# Mutating a nanobody against a bacterial calcium-binding protein

The target is a bacterial calcium-binding protein: MARRVDQGKTRRAHTGPKRLSTRQLNELVEDAILDAHDESEQRVGFHAVLEEHLAVPFTTTILGMSVEVEGVDFNDAEEIVAICRRGRHRQLISLADLPLPSPPPRGWEWVQAYRHWIRGGR

The starting nanobody, numbered sequentially along its chain, is: EVQLVESGGGLVQPGGSLRLSCAASGRTSSIPAMAWFRQAPGQEREFVAGIFLLAGSKLYADSVRGRFTNSRDNSKNTLYLQMNSLRAEDTAVYYCAAYLPDGGEDSLGPDDNFYWGQGTLVTVSS

Predicted complex (target, then binder):
């Protein structure tokens, strides 16, 4: 009979990085969705700012695994996804779920703005 | 608080199949991802398979890709791992884990906050 290795929670340090204010996030969202007429156009706007400003590739950790983020894309449901490579295989992970590394890549503010927009649009 | 209970482990011959279940209870409505890990005697715990609960993305370790499939029954808060074409090397205690991000979406670092079940033993032996 195997012994339990860990009971309960396994945790790294939870001291969060500095975050953008609500005002800063709202300004970034407004820039990303400028002149958009509906949610579909807003997602296109966010995709455009992320492609322009998010520095790729970068390495991050997902579910305990190191992966390389190669870019962002739309999936068939018009969600913005991160293109994540691990070895020879590519996986698409919702950008809303993607952990950012420390230090974060240039353009990380737009990832936070996208998450902020999704929370407000829920 | 989240509680995770694994079941479905047992003894199986090489080439056989097993289906593991993980029932989640407690404060489960905000869990963004769940995963299976395994640990063989004398080895480190390793990632096996994961699923993100918001977008449904699935991840697999290279050693199990094509043989194992994870899935979820939303109505029962239950995560499944279908294991096919089992090998002796798959022998391990399998743990269900729930990912709970620390500090919310403003975090900029990796976050390995997992709640763990007690595990279920899978033995693959001829």
């Amino acid at each position: 009979m195997a012994r339990r290795v860990d009971q309960g929670k396994t945790r790294r340090a939870h001291t969060g990085p500095k975050r953008l204010s609500t005002r800063q996030l709202n300004e970034l969202v407004e820039d990303a969705i400028l002149d958009a007429h509906d949610e579909s156009e807003q997602r296109v706007g966010f995709h455009a700012v992320l492609e322009e400003h998010l520095a790729v590739p970068f390495t991050t950790t997902i579910l305990g695994m190191s992966v390389e983020v190669e870019g962002v894309d739309f999936n068939d449901a018009e969600e913005i996804v991160a293109i994540c490579r691990r070895g020879r295989h590519r996986q698409l992970i919702s950008l809303a779920d993607l952990p950012l590394p420390s230090p974060p890549p240039r353009g990380w503010e737009w990832v936070q703005a996208y998450r902020h927009w999704i929370r407000g649009g829920r | 608080e989240v509680q995770l209970v694994e079941s479905g482990g047992g003894l199986v011959q090489p080439g056989g199949s097993l289906r593991l279940s993980c029932a989640a209870s407690g404060r489960t409505s905000s869990i963004p991802a769940m995963a299976w890990f395994r640990q063989a005697p004398g080895q480190e715990r390793e990632f096996v398979a994961g699923i993100f609960l918001l977008a449904g993305s699935k991840l697999y370790a290279d050693s199990v890709r094509g043989r194992f499939t994870n899935s979820r029954d939303n109505s029962k808060n239950t995560l499944y791992l279908q294991m096919n074409s089992l090998r002796a090397e798959d022998t391990a205690v399998y743990y269900c884990a729930a990912y709970l991000p620390d500090g919310g979406e403003d975090s900029l670092g990796p976050d390995d906050n997992f709640y763990w079940g007690q595990g279920t033993l899978v033995t693959v032996s001829s």

All structures and binding outcomes here come from computation, not measurement.

1. Asp102Trp leaves predicted binding basically where it is. Neither aspartate nor tryptophan at this position in the binder's CDR3 loop makes a lasting contact. The pose shifts, bringing binder Leu54 against target Ala96 and letting binder Arg65 hydrogen-bond to target Gln91, but the starting design remains the parent.

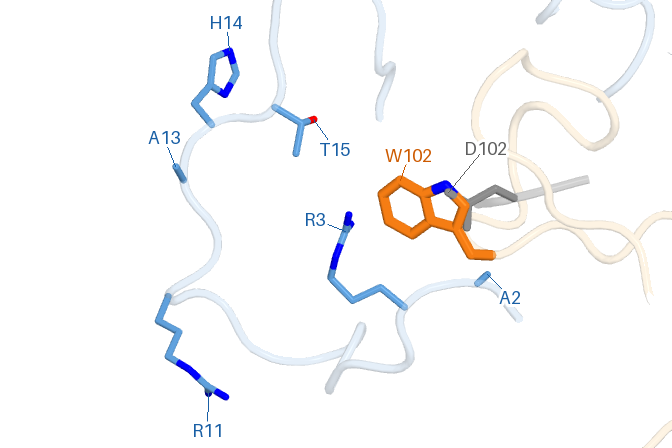
Asp102Trp, with the old side chain in gray, the new one in orange, and target residues including Arg11 and His14 in blue. Dashes in these pictures mark polar contacts in a single prediction; the text goes by what most predictions agree on, which may be fewer bonds.

2. Carrying Phe52Met and Asn113Tyr, the modelled complex appears about as stable as the parent, and neither mutation is kept. In CDR2, Phe52 rests against target Ile62, Leu63, Ile93 and Asp97, a mostly hydrophobic patch. Methionine retains only Leu63 and Asp97, yet its long, flexible side chain seems an adequate substitute. Tyr113 gives up faint contacts with target Lys9 and Thr10.

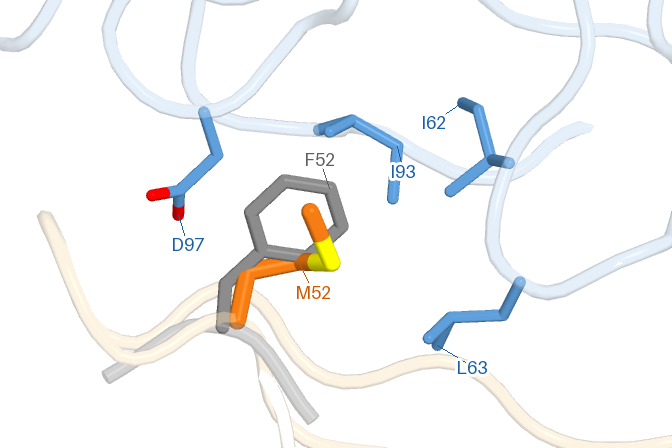
Phe52Met beside target Ile62, Leu63, Ile93 and Asp97.

3. On its own, Asn113Tyr is predicted to be affinity-neutral and is set aside. The asparagine only grazes target Lys9 and Thr10, and tyrosine finds no steady partner, so there is probably little to lose here.

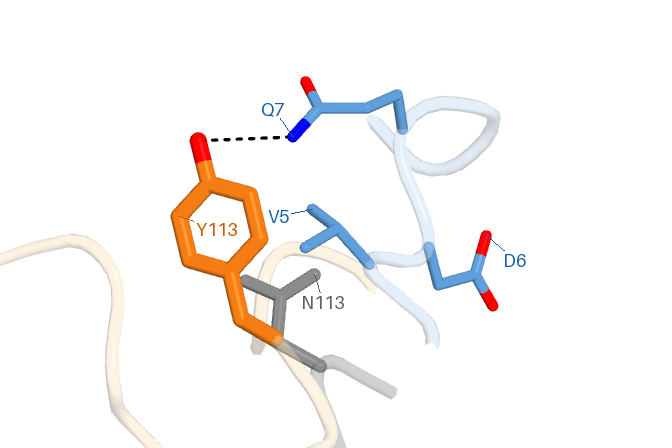
Asn113Tyr with target Val5, Asp6 and Gln7.

4. Variant Leu108Asp shows a gain in predicted affinity and becomes the parent. Neither side chain at this CDR3 position holds a contact with the target. Binder Leu54 settles against target Ala96, but that also happens in the first variant without benefit, so the contacts do not explain the gain.

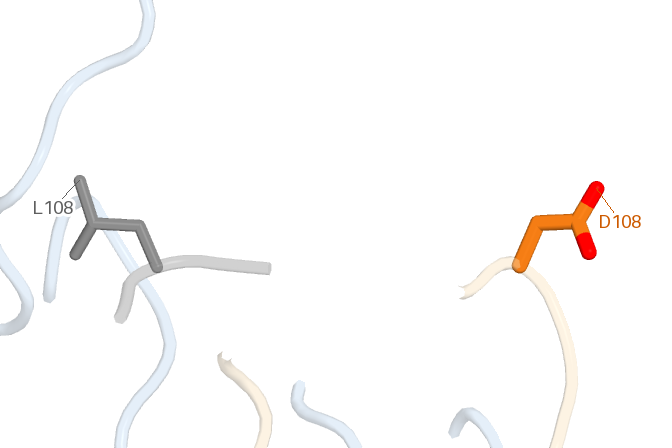
Leu108Asp, with no target residue near enough to draw.

5. Together, Leu54Arg and Ala55Ile push predicted binding upward, and both are carried forward. Arg54 keeps leucine's contact with target Ala96, adds Ser94 and forms a salt bridge with Asp97. Ile55 trades alanine's backbone hydrogen bond to Asp97 for packing along the target strand at Leu92, Ile93 and Ser94. Nearby, binder Ser57 moves its hydrogen bond from the backbone of target Ser94 to that of Leu92. Charge pairing and fuller packing may both help, though their effects cannot be separated.

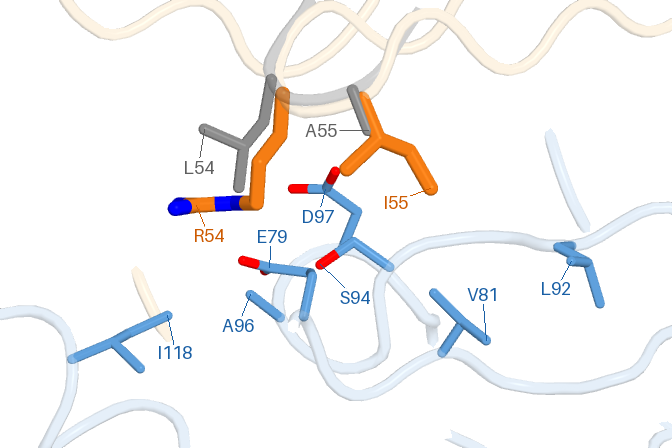
Leu54Arg and Ala55Ile among target Glu79, Leu92, Ser94, Ala96 and Asp97.

6. With Phe52Leu, the modelled complex appears far less stable than the parent, so Phe52 stays. No reliable pose emerges to show what becomes of its contacts with target Ile62, Leu63, Ile93 and Asp97. Since methionine is tolerated in an earlier parent, a ring may not be essential; branched leucine perhaps lacks the reach or shape this patch needs.

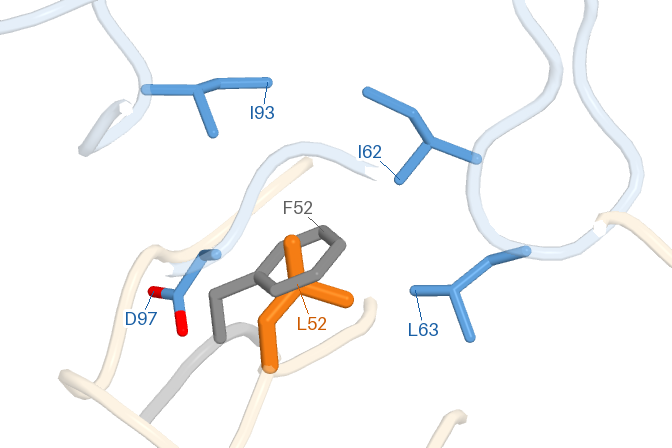
Phe52Leu with target Ile62, Leu63, Ile93 and Asp97.

7. The prediction for Phe52Leu plus Pro110Ser is strongly affinity-reducing, and the pair is dropped. Binder Pro110 has no stable target contact in the parent, and the variant cannot be placed with confidence. Phe52Leu alone is enough for such a loss, and replacing the rigid proline does not rescue it.

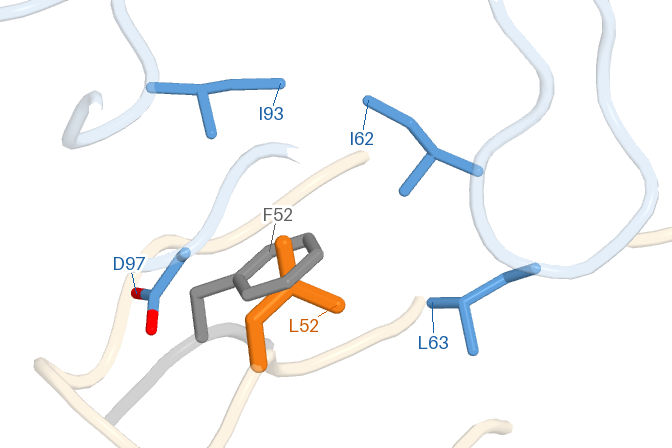
Phe52Leu in the double variant, near target Ile62, Leu63, Ile93 and Asp97.

8. The variant with Glu105Lys and Asp111Glu shows essentially no change in computed affinity and is not kept. Neither original CDR3 residue engages the target. Afterward, Lys105 merely brushes target Arg12 and Glu111 remains unpaired, which may be why even a charge reversal matters so little.

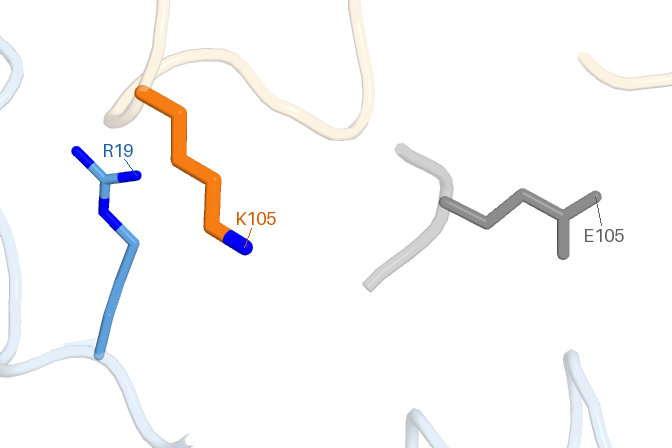
Glu105Lys with target Arg19.

9. Ala33Ile basically moves predicted binding nowhere, so the parent stands. Unlike alanine, isoleucine reaches from CDR1 to target Leu63. Binder Phe37 also meets that leucine in the shifted pose, while binder Phe52 loses target Asp97. Extra contacts do not necessarily add up to a better design.

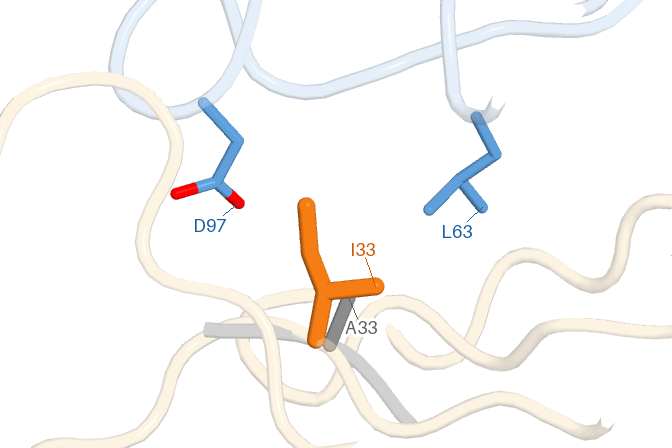
Ala33Ile beside target Leu63 and Asp97.

10. Carrying Arg54Lys and Phe114Leu, the complex is predicted to be much less stable than the parent, and both are discarded. In the parent, Arg54 pairs with target Asp97 and Phe114 lies against target Leu63; the variant has no trustworthy pose. Lysine keeps the charge but lacks arginine's broad hydrogen-bonding group, and leucine offers less surface than phenylalanine. Either difference could matter.

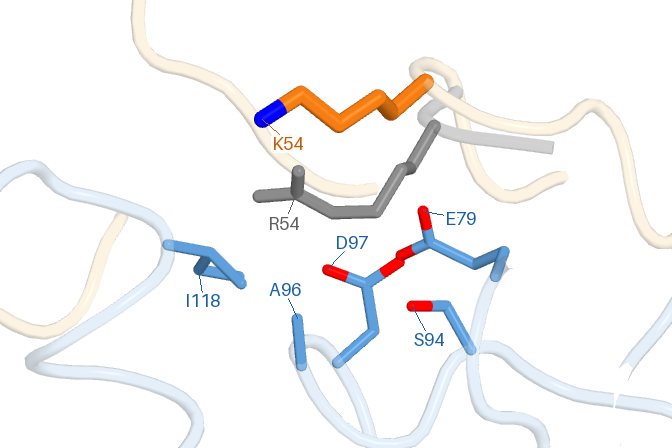
Arg54Lys overlaid on the parent's pose, with target Glu79, Ser94, Ala96 and Asp97.

11. Glu105Trp with Tyr115Arg comes out as affinity-neutral in the prediction, leaving the parent unchanged. Trp105 reaches target Gln112, where glutamate has no partner, while binder position 115 stays free before and after. This added contact away from the main patch seems to be worth little.

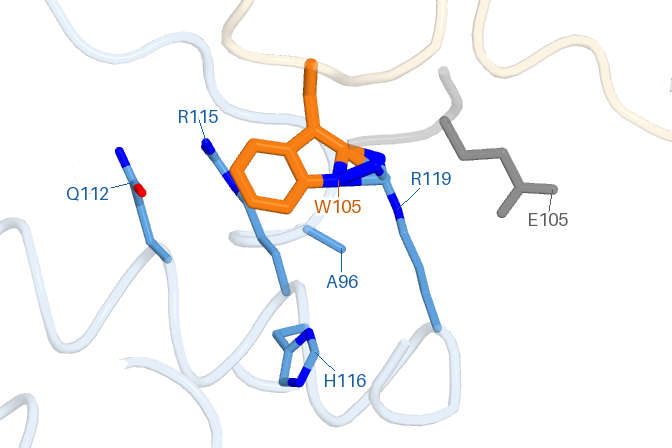
Glu105Trp near target Gln112, Arg115 and His116.

12. Variant Phe52Asn plus Arg54Trp shows a large loss in predicted affinity and is dropped. Without a dependable pose, the explanation rests on chemistry. Small, polar asparagine is probably a poor cover for target Ile62, Leu63 and Ile93, and tryptophan cannot replace the salt bridge to target Asp97. Neither mutation can be singled out.

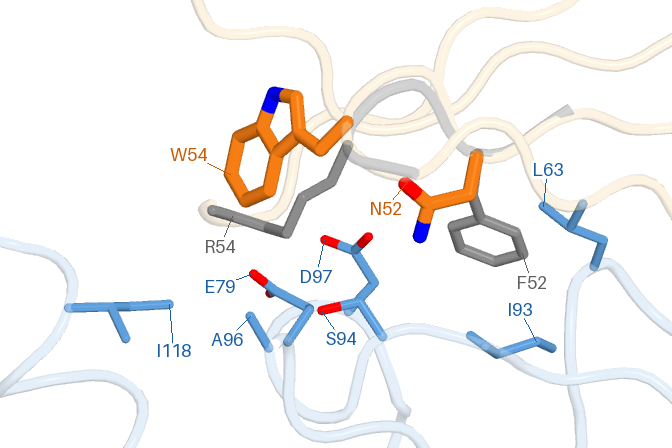
Phe52Asn and Arg54Trp overlaid on the parent's pose, with target Leu63, Glu79, Ile93 and Asp97.

13. Phe114Asn pushes predicted binding downward, so Phe114 is retained. The ring's packing against target Leu63 gives way to glancing contacts with target Gly8 and Arg12. Binder Arg54 gains a salt bridge to target Glu79, but that apparently cannot make up for the lost hydrophobic contact.

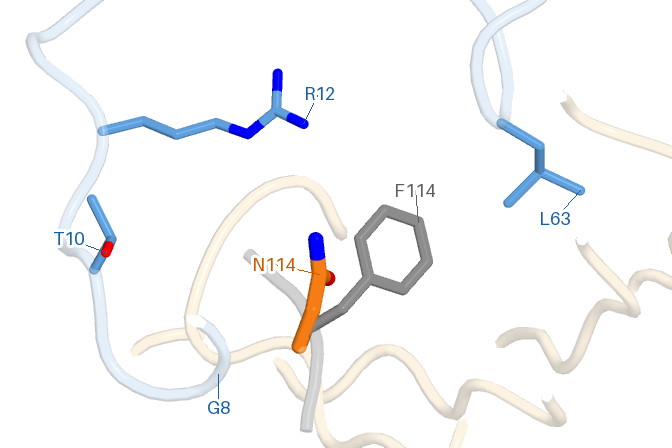
Phe114Asn with target Gly8, Thr10, Arg12 and Leu63.

14. With Arg54Val and Ile55Leu, the modelled complex looks far less stable than the parent, and neither is kept. No convincing pose is found. Valine cannot form arginine's salt bridge with target Asp97, and leucine's different branching may fit less well along target Leu92, Ile93 and Ser94. Every replacement of Arg54 so far fares badly, though always alongside a second mutation.

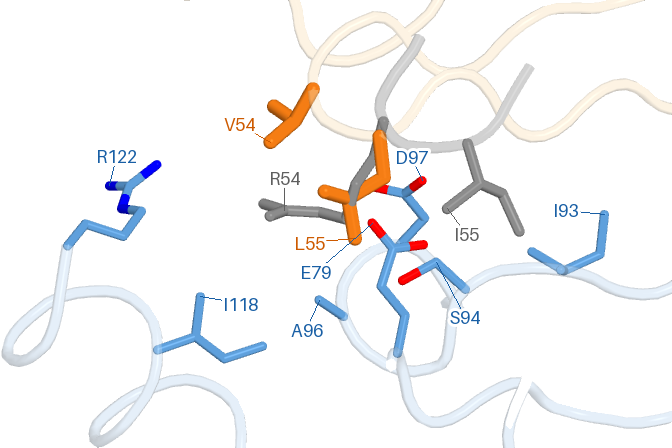
Arg54Val and Ile55Leu among target Glu79, Ile93, Ser94, Ala96 and Asp97.

15. Ser57Val with Asp108Gln is predicted to be sharply affinity-reducing, and the parent stays. Ser57 hydrogen-bonds to the backbone of target Leu92 and touches Ile93, whereas valine, lacking a hydroxyl, only meets Gln91. Gln108 rests against target Arg19, replacing aspartate's faint contacts with Lys18 and Leu100. Binder Arg54, Ile55 and Leu59 also lose some packing. The missing hydrogen bond may loosen CDR2, although the change at 108 could contribute too.

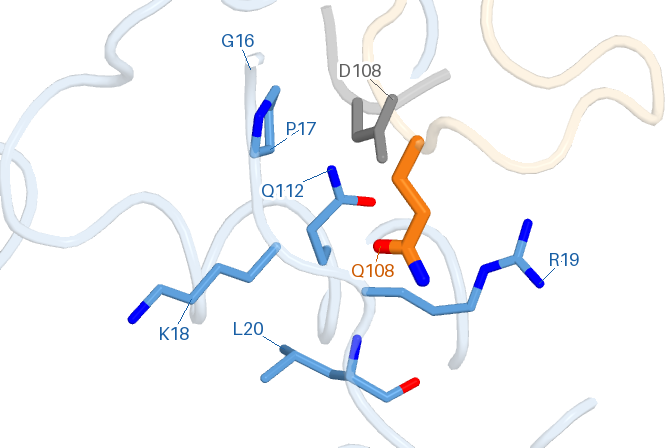
Asp108Gln near target Lys18, Arg19 and Leu20.

16. Variant Ser57Thr plus Tyr99Trp shows a large gain in predicted affinity, and both mutations are kept. Threonine is shaped like valine but has a hydroxyl, and it preserves the hydrogen bond to the backbone of target Leu92 while packing against Gln91 and Leu92. Where Tyr99 has no steady contact, the larger Trp99 spans target Ile62, Leu63 and Pro99. Binder Pro32 and Pro101 gain contacts, and target Arg86 swaps a salt bridge with binder Asp62 for a hydrogen bond to the backbone of binder Tyr60. Either mutation, or both, could drive the gain.

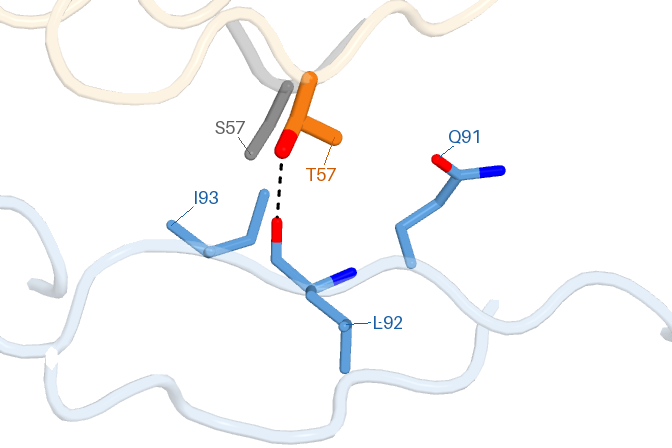
Ser57Thr beside target Gln91, Leu92 and Ile93.

The best design carries Leu54Arg, Ala55Ile, Ser57Thr, Tyr99Trp and Leu108Asp. It has a confidently modelled interface and is predicted to bind far better than the start: EVQLVESGGGLVQPGGSLRLSCAASGRTSSIPAMAWFRQAPGQEREFVAGIFLRIGTKLYADSVRGRFTNSRDNSKNTLYLQMNSLRAEDTAVYYCAAWLPDGGEDSDGPDDNFYWGQGTLVTVSS

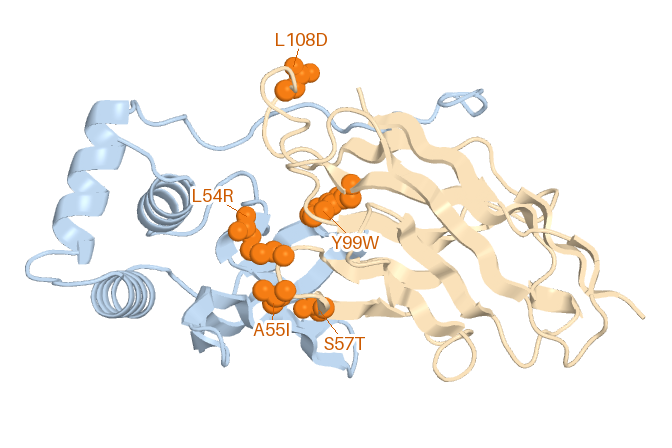
The final complex, with the target in pale blue, the binder in pale orange and the mutated side chains as orange spheres.

Against this target, the predictions favor large hydrophobic side chains around its Leu63, supplied by binder Phe47, Phe52, Trp99 and Phe114. They also favor a CDR2 that follows the target from Gln91 to Asp97. Here that means arginine at 54 to pair with target Glu79 and Asp97, isoleucine at 55 to pack along the strand, and a small hydroxyl-bearing residue at 57 to bond with its backbone, though these three preferences come from paired mutations. Aspartate is preferred over leucine at binder position 108, and in the final model it pairs with target Arg11.

The predictions argue against leucine at binder position 52 and asparagine at 114 and, less directly, against giving up Arg54 or the hydroxyl at 57. The mutations tried at binder positions 33, 102, 105, 111, 113 and 115 bring no clear predicted benefit.